# A nanobody against bacterial single-stranded DNA-binding protein

Target, bacterial single-stranded DNA-binding protein: MRGYSKVIIMGNLTRDPELKYLPSGTAVTSFTVAVSRNYVLQSGEQREETSFFSVIVWGKQAENCNQFLKKGSPVFVDGRLRQRSWEDKDGQRRSVVEIVGFTVQFLGGRPSPEQEFEEQEEIPLPEEELPF

Starting nanobody: QVQLQESGGGLVQPGGSLRLSCAASGLILAPYDASWYRQAPGKERELVATTNAQTGSAQYADSVKGRFTISRDNAKNTVSLQMNSLKPEDTAVYYCNLEESTYVQKREYWGQGTQVTVSS

This is the structural model for those sequences.
Amino acid sequence: MRGYSKVIIMGNLTRDPELKYLPSGTAVTSFTVAVSRNYVLQSGEQREETSFFSVIVWGKQAENCNQFLKKGSPVFVDGRLRQRSWEDKDGQRRSVVEIVGFTVQFLGGRPSPEQEFEEQEEIPLPEEELPF
Amino acid sequence: QVQLQESGGGLVQPGGSLRLSCAASGLILAPYDASWYRQAPGKERELVATTNAQTGSAQYADSVKGRFTISRDNAKNTVSLQMNSLKPEDTAVYYCNLEESTYVQKREYWGQGTQVTVSS
């Protein structure tokens, strides 16, 4: 059976994005989005819960994200889930769930690349250079 | 600037307890896997305990299972190691380690270490 996942988040970057180029020349950018929600406990106490999600984007969108996003930037991300697992140098199994971004919209009030980003929302995901 | 500051080490008798704490500054702890390592004189640094940032699950070296407990408080930006039933073999410098592995880059930070000595 073919699976499906969909993720939509909106929040703020916790630090500047990080970019690298794969051997193919394809750009990959990663950044973390803090997503907060407020709720009220049965006692009447108000609480804030913040979650942190790693986002990966490829290609021209990756270059644009790295160029225009920075720590604190507000962002909207539409994408899917992906899990990576590996064995570290101590022989310990590690894993992470990440969001593969299909569409990233910048929500800040600065000069906007949003019109240019809309042209890139169907960038194919490269699979050739994933070593796990 | 990122700094990890360990505290809570010291001299304790066999069978005693200590609680180590690692205060992180200059970063947000929540997305990091947190670990405690230790290094005894003349030995290689070894993993003691680790906790996964996303699931909260913990893993322990066989030599400390049932005696040590790793915990984290993301709101206080601290990681702790409760050490019970201490043995002379637990004598070492204990190091706090934070690791975040993204597809692009691995980020890793180490504290300076705190000495734990178990002797009568």

The site lay mostly on the target's strands, mixing charged residues such as R15, E18, R84 and R94 with hydrophobic ones such as V28, F52, I56 and W86. Residues are numbered sequentially along each chain, not by an antibody scheme. All structures and binding effects described here were computed, not measured. Each round modified the current lead, initially the starting nanobody, and was compared with it.

## CDR1, CDR3 and the target's charged strands

Round 1 made D33E in CDR1, which was expected to reduce affinity greatly. Both acids formed a salt bridge with target R94, and glutamate also packed against it. The contacts did not explain the penalty, though the extra methylene may have fitted poorly.

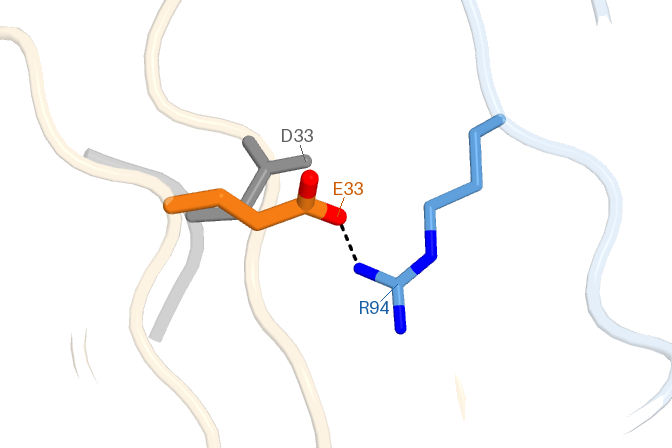
D33E beside target R94, with the old side chain gray, the new one orange and target residues blue. Only one of the repeated predictions is pictured each time, with dashes for its possible hydrogen bonds; a bond that most other predictions lack is treated as absent in the text.

In round 2, the calculation strongly disfavored V104N in CDR3. Valine had nestled against target E18, L19, K20, V28, T29 and S30, whereas the variant could not be placed reliably. A polar amide probably suited this close-packed spot poorly.

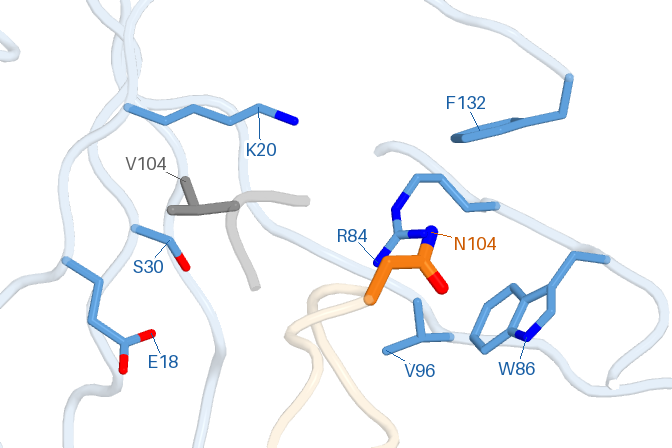
V104N laid onto the earlier design's pose, among target residues including E18, K20 and S30.

S101D, the CDR3 substitution of round 3, was expected to enhance affinity and entered the lead. Aspartate kept serine's backbone hydrogen bond to target R84 and its packing on W86, while adding a salt bridge to R84. That charge pairing plausibly helped, and neighboring binder T102 also gained a hydrogen bond to target S30.

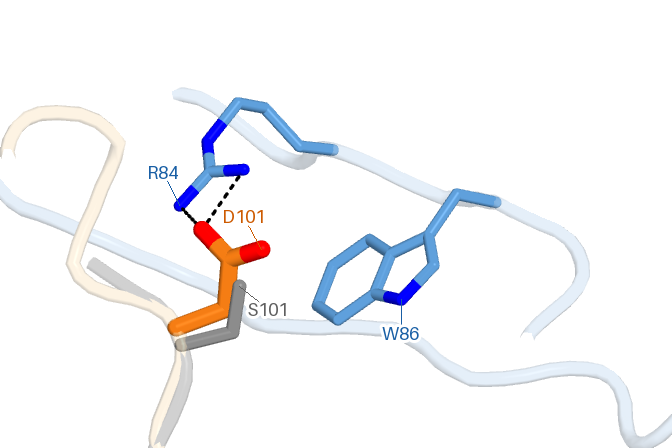
S101D with target R84 and W86.

Round 4 tested Y32H in CDR1, which the calculation disfavored. Tyrosine had only grazed target R15, and the smaller histidine made no consistent contact. So small a difference offered little explanation.

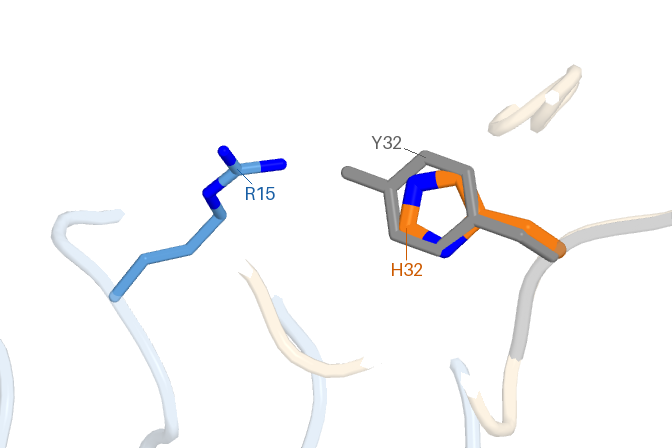
Y32H near target R15.

Q105L, tried in CDR3 in round 5, was expected to reduce affinity sharply. Glutamine had packed on target E18, and leucine reached K20 and S30 as well. Elsewhere, binder R107 gained packing on E18, but binder L47 lost target Q92 and binder E108 lost its salt bridge to target K89. Those distant losses may have outweighed the added packing.

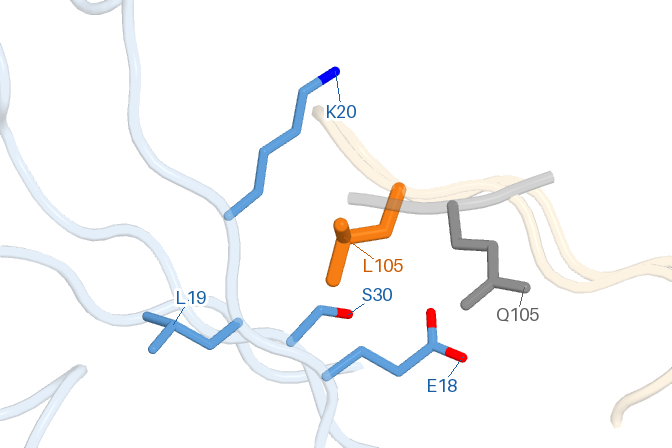
Q105L with target E18, L19, K20 and S30.

## Around the target's Q92, R94 and R84

Round 6 combined N52F in CDR2 with E99Y in CDR3, and the calculation favored the pair, so both were carried forward. Binder position 52 traded a hydrogen bond to the backbone of target S95 for packing on Q92, with which binder T50 also gained a hydrogen bond and packing. Position 99 exchanged a salt bridge with target R94 for packing against it. Aromatic rings can lie well against glutamine and arginine side chains, but neither substitution was tested alone.

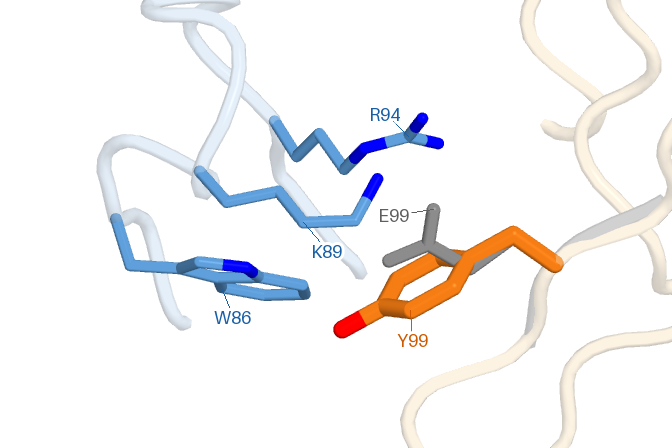
E99Y with target W86, K89 and R94.

A30L in CDR1 and Y99D in CDR3 came together in round 7 and were strongly disfavored. Leucine packed on target F52 as alanine had, while aspartate scarcely reached target R94, where tyrosine had packed. Binder T102 also lost a hydrogen bond to target E18. Losing the ring was a plausible cause, though the bulkier leucine could have contributed.

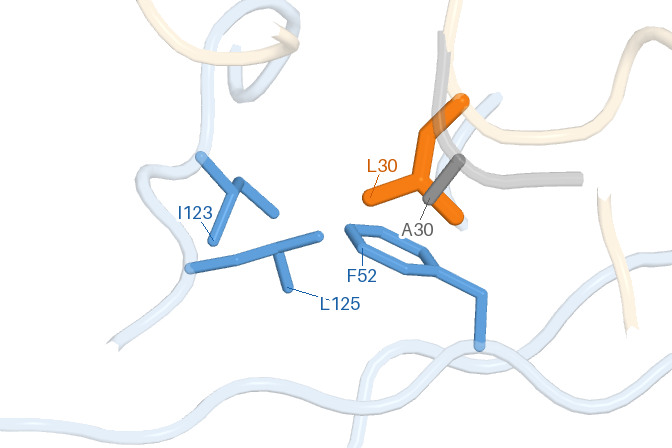
A30L with target F52, I123 and L125.

In round 8, the CDR3 pair D101T and Y103L was expected to reduce affinity. Threonine kept the backbone hydrogen bond to target R84 and the packing on W86, but not the salt bridge. Tyrosine had made a backbone hydrogen bond to target K20 and packed on V28, I56 and R84; leucine touched only I56 and W58. Binder T102 again lost its bond to target E18. Either the missing charge or the missing ring could have been responsible.

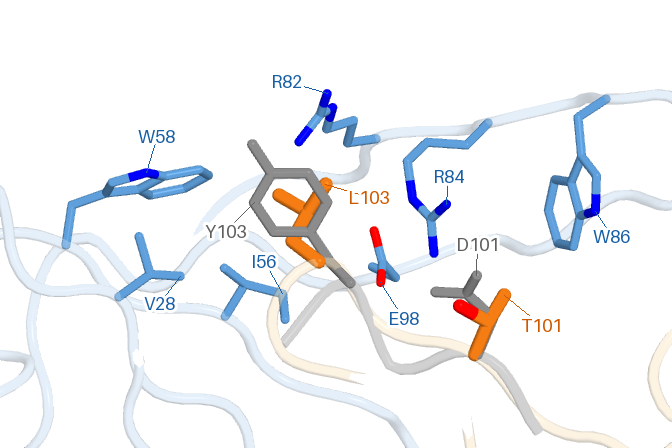
D101T and Y103L among target residues including V28, I56, W58, R84 and W86.

## The edges of the CDR loops

Round 9 introduced A58T in CDR2, with essentially no change in predicted affinity, and the current lead stayed. Neither residue made lasting contact with the target.

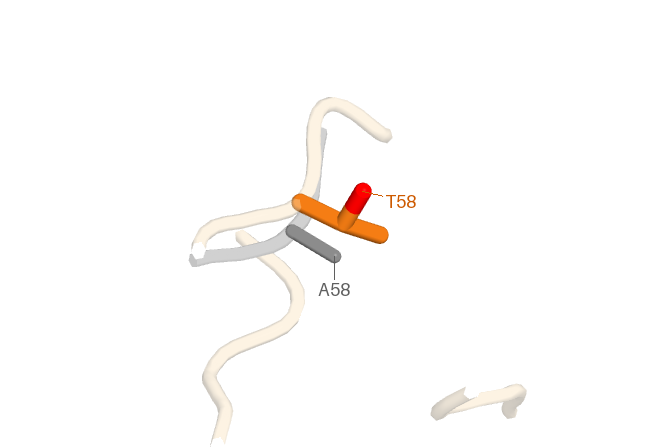
A58T, with no target residue close enough to be drawn.

Round 10 returned to Q105L, which this time was neither favored nor disfavored, and was not kept. Leucine, like glutamine, packed only on target E18. The lead had acquired N52F and E99Y since round 5, so the earlier penalty apparently depended on the surrounding design.

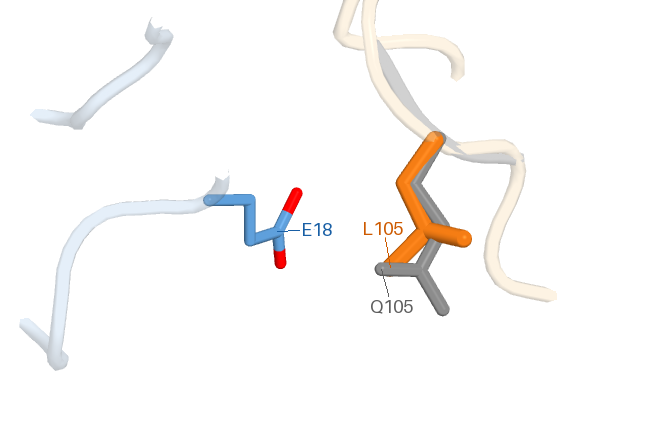
Q105L beside target E18.

A30P in CDR1, the substitution of round 11, left expected affinity about the same and was set aside. Proline packed on target F52 just as alanine did, suggesting that either compact side chain sufficed.

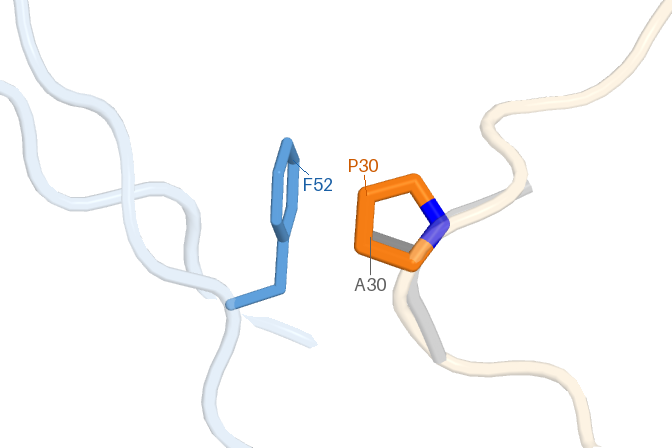
A30P beside target F52.

## CDR1 between the target's R94 and F52

The calculation heavily disfavored D33N in round 12. The neutral amide lost aspartate's salt bridge to target R94 and found no stable replacement. Binder L47 and T50 lost target Q92, although binder Y37 gained a hydrogen bond to target K89 and binder F52 packed on R94. Together with round 1, this suggested that both charge and length mattered here.

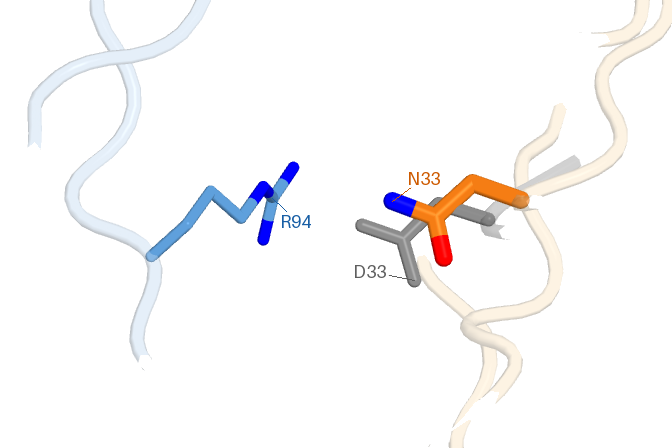
D33N near target R94.

Round 13 brought P31I in CDR1, which was expected to enhance affinity and joined the lead. Proline had touched target F52 in the starting design but no longer held a steady contact. Isoleucine packed on target T14, T32 and F52, its branched hydrocarbon probably covering the ring and threonine methyl groups more fully.

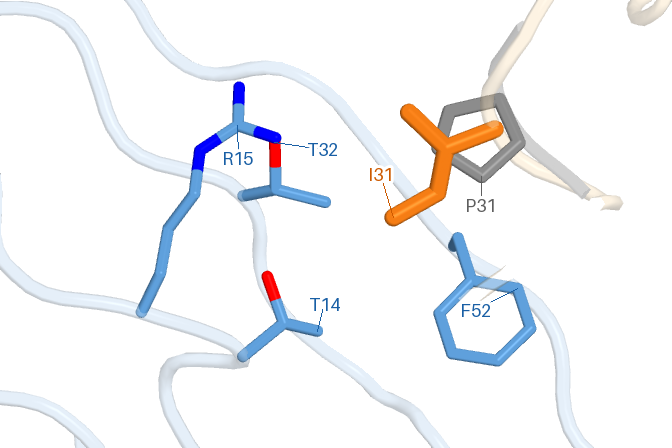
P31I with target T14, R15, T32 and F52.

## CDR3 along the target's strands and R15

Y103F made no appreciable difference to predicted affinity in round 14 and was not adopted. Phenylalanine kept the backbone hydrogen bond to target K20 and the packing on V28, I56 and R84, losing W58 and R82. The hydroxyl therefore seemed dispensable.

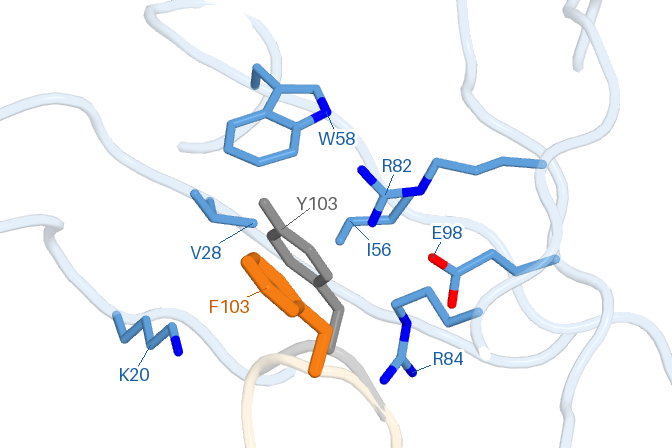
Y103F among target residues including K20, V28, I56, W58, R82 and R84.

Round 15 paired Y103F with Q105F, and the calculation rated the result level with the current lead, which stayed. Binder F103 packed on target V28, I56, W58 and R84, while the backbone hydrogen bond to K20 passed to binder V104. Binder F105 spread from target E18 onto L19, K20, V28, T29 and S30, but V104 lost E18, L19 and V28. The new ring seemed largely to take over surface already covered.

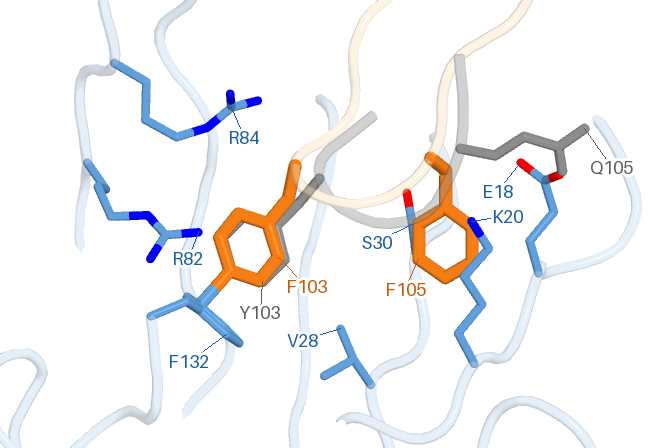
Y103F and Q105F among target residues including E18, K20, V28, S30 and R84.

In round 16, R107S in CDR3 was expected to leave affinity roughly unchanged and was not retained. Arginine had formed a salt bridge with target E18 while packing against the like-charged R15; serine held neither contact. Attraction and repulsion may have approximately canceled.

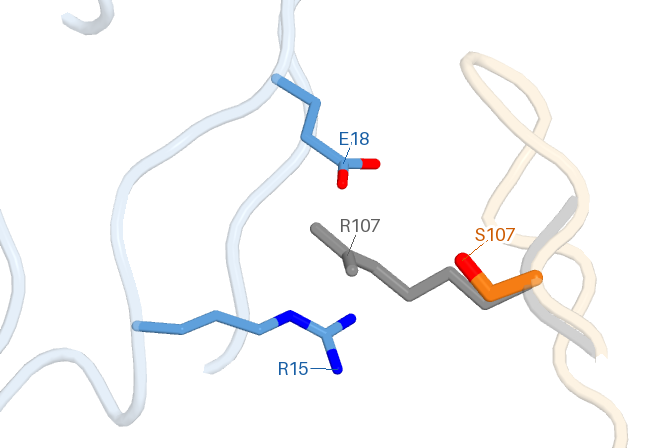
R107S near target R15 and E18.

## The whole interface

The best design came from round 13 and carried P31I, N52F, E99Y and S101D. It had a confidently modelled interface and was strongly favored over the start.

Its sequence: QVQLQESGGGLVQPGGSLRLSCAASGLILAIYDASWYRQAPGKERELVATTFAQTGSAQYADSVKGRFTISRDNAKNTVSLQMNSLKPEDTAVYYCNLYEDTYVQKREYWGQGTQVTVSS

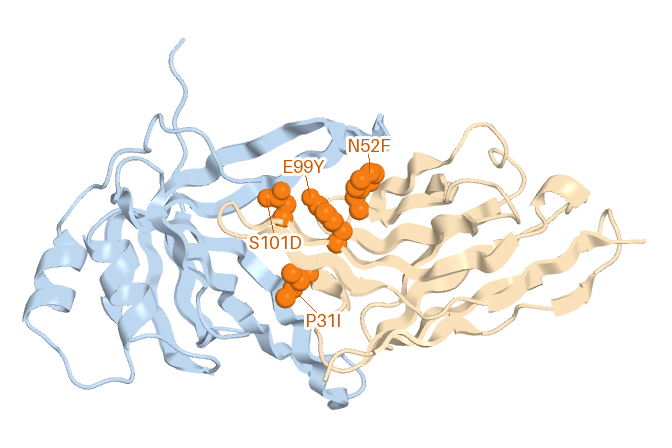
The final complex, with the target pale blue, the binder pale orange and side chains that differ from the start as orange spheres.

The predictions favored short acids facing the target's arginines: binder D33 at R94 and D101 at R84. They also favored hydrophobic packing, with binder I31 on the target's T14, T32 and F52 patch and V104 against its E18 to K20 and V28 to S30 stretches. Aromatics at binder positions 52 and 99, facing target Q92 and R94, were favored as a pair. Either tyrosine or phenylalanine served at 103, over target V28, I56 and R84.

The calculations argued against lengthening or neutralizing binder D33, putting asparagine at 104 or histidine at 32, and making the paired changes that removed the ring at 99 or 103. Binder positions 58 and 107 tolerated the substitutions tried, as did 30 with proline, while extra packing from 105 brought no predicted gain.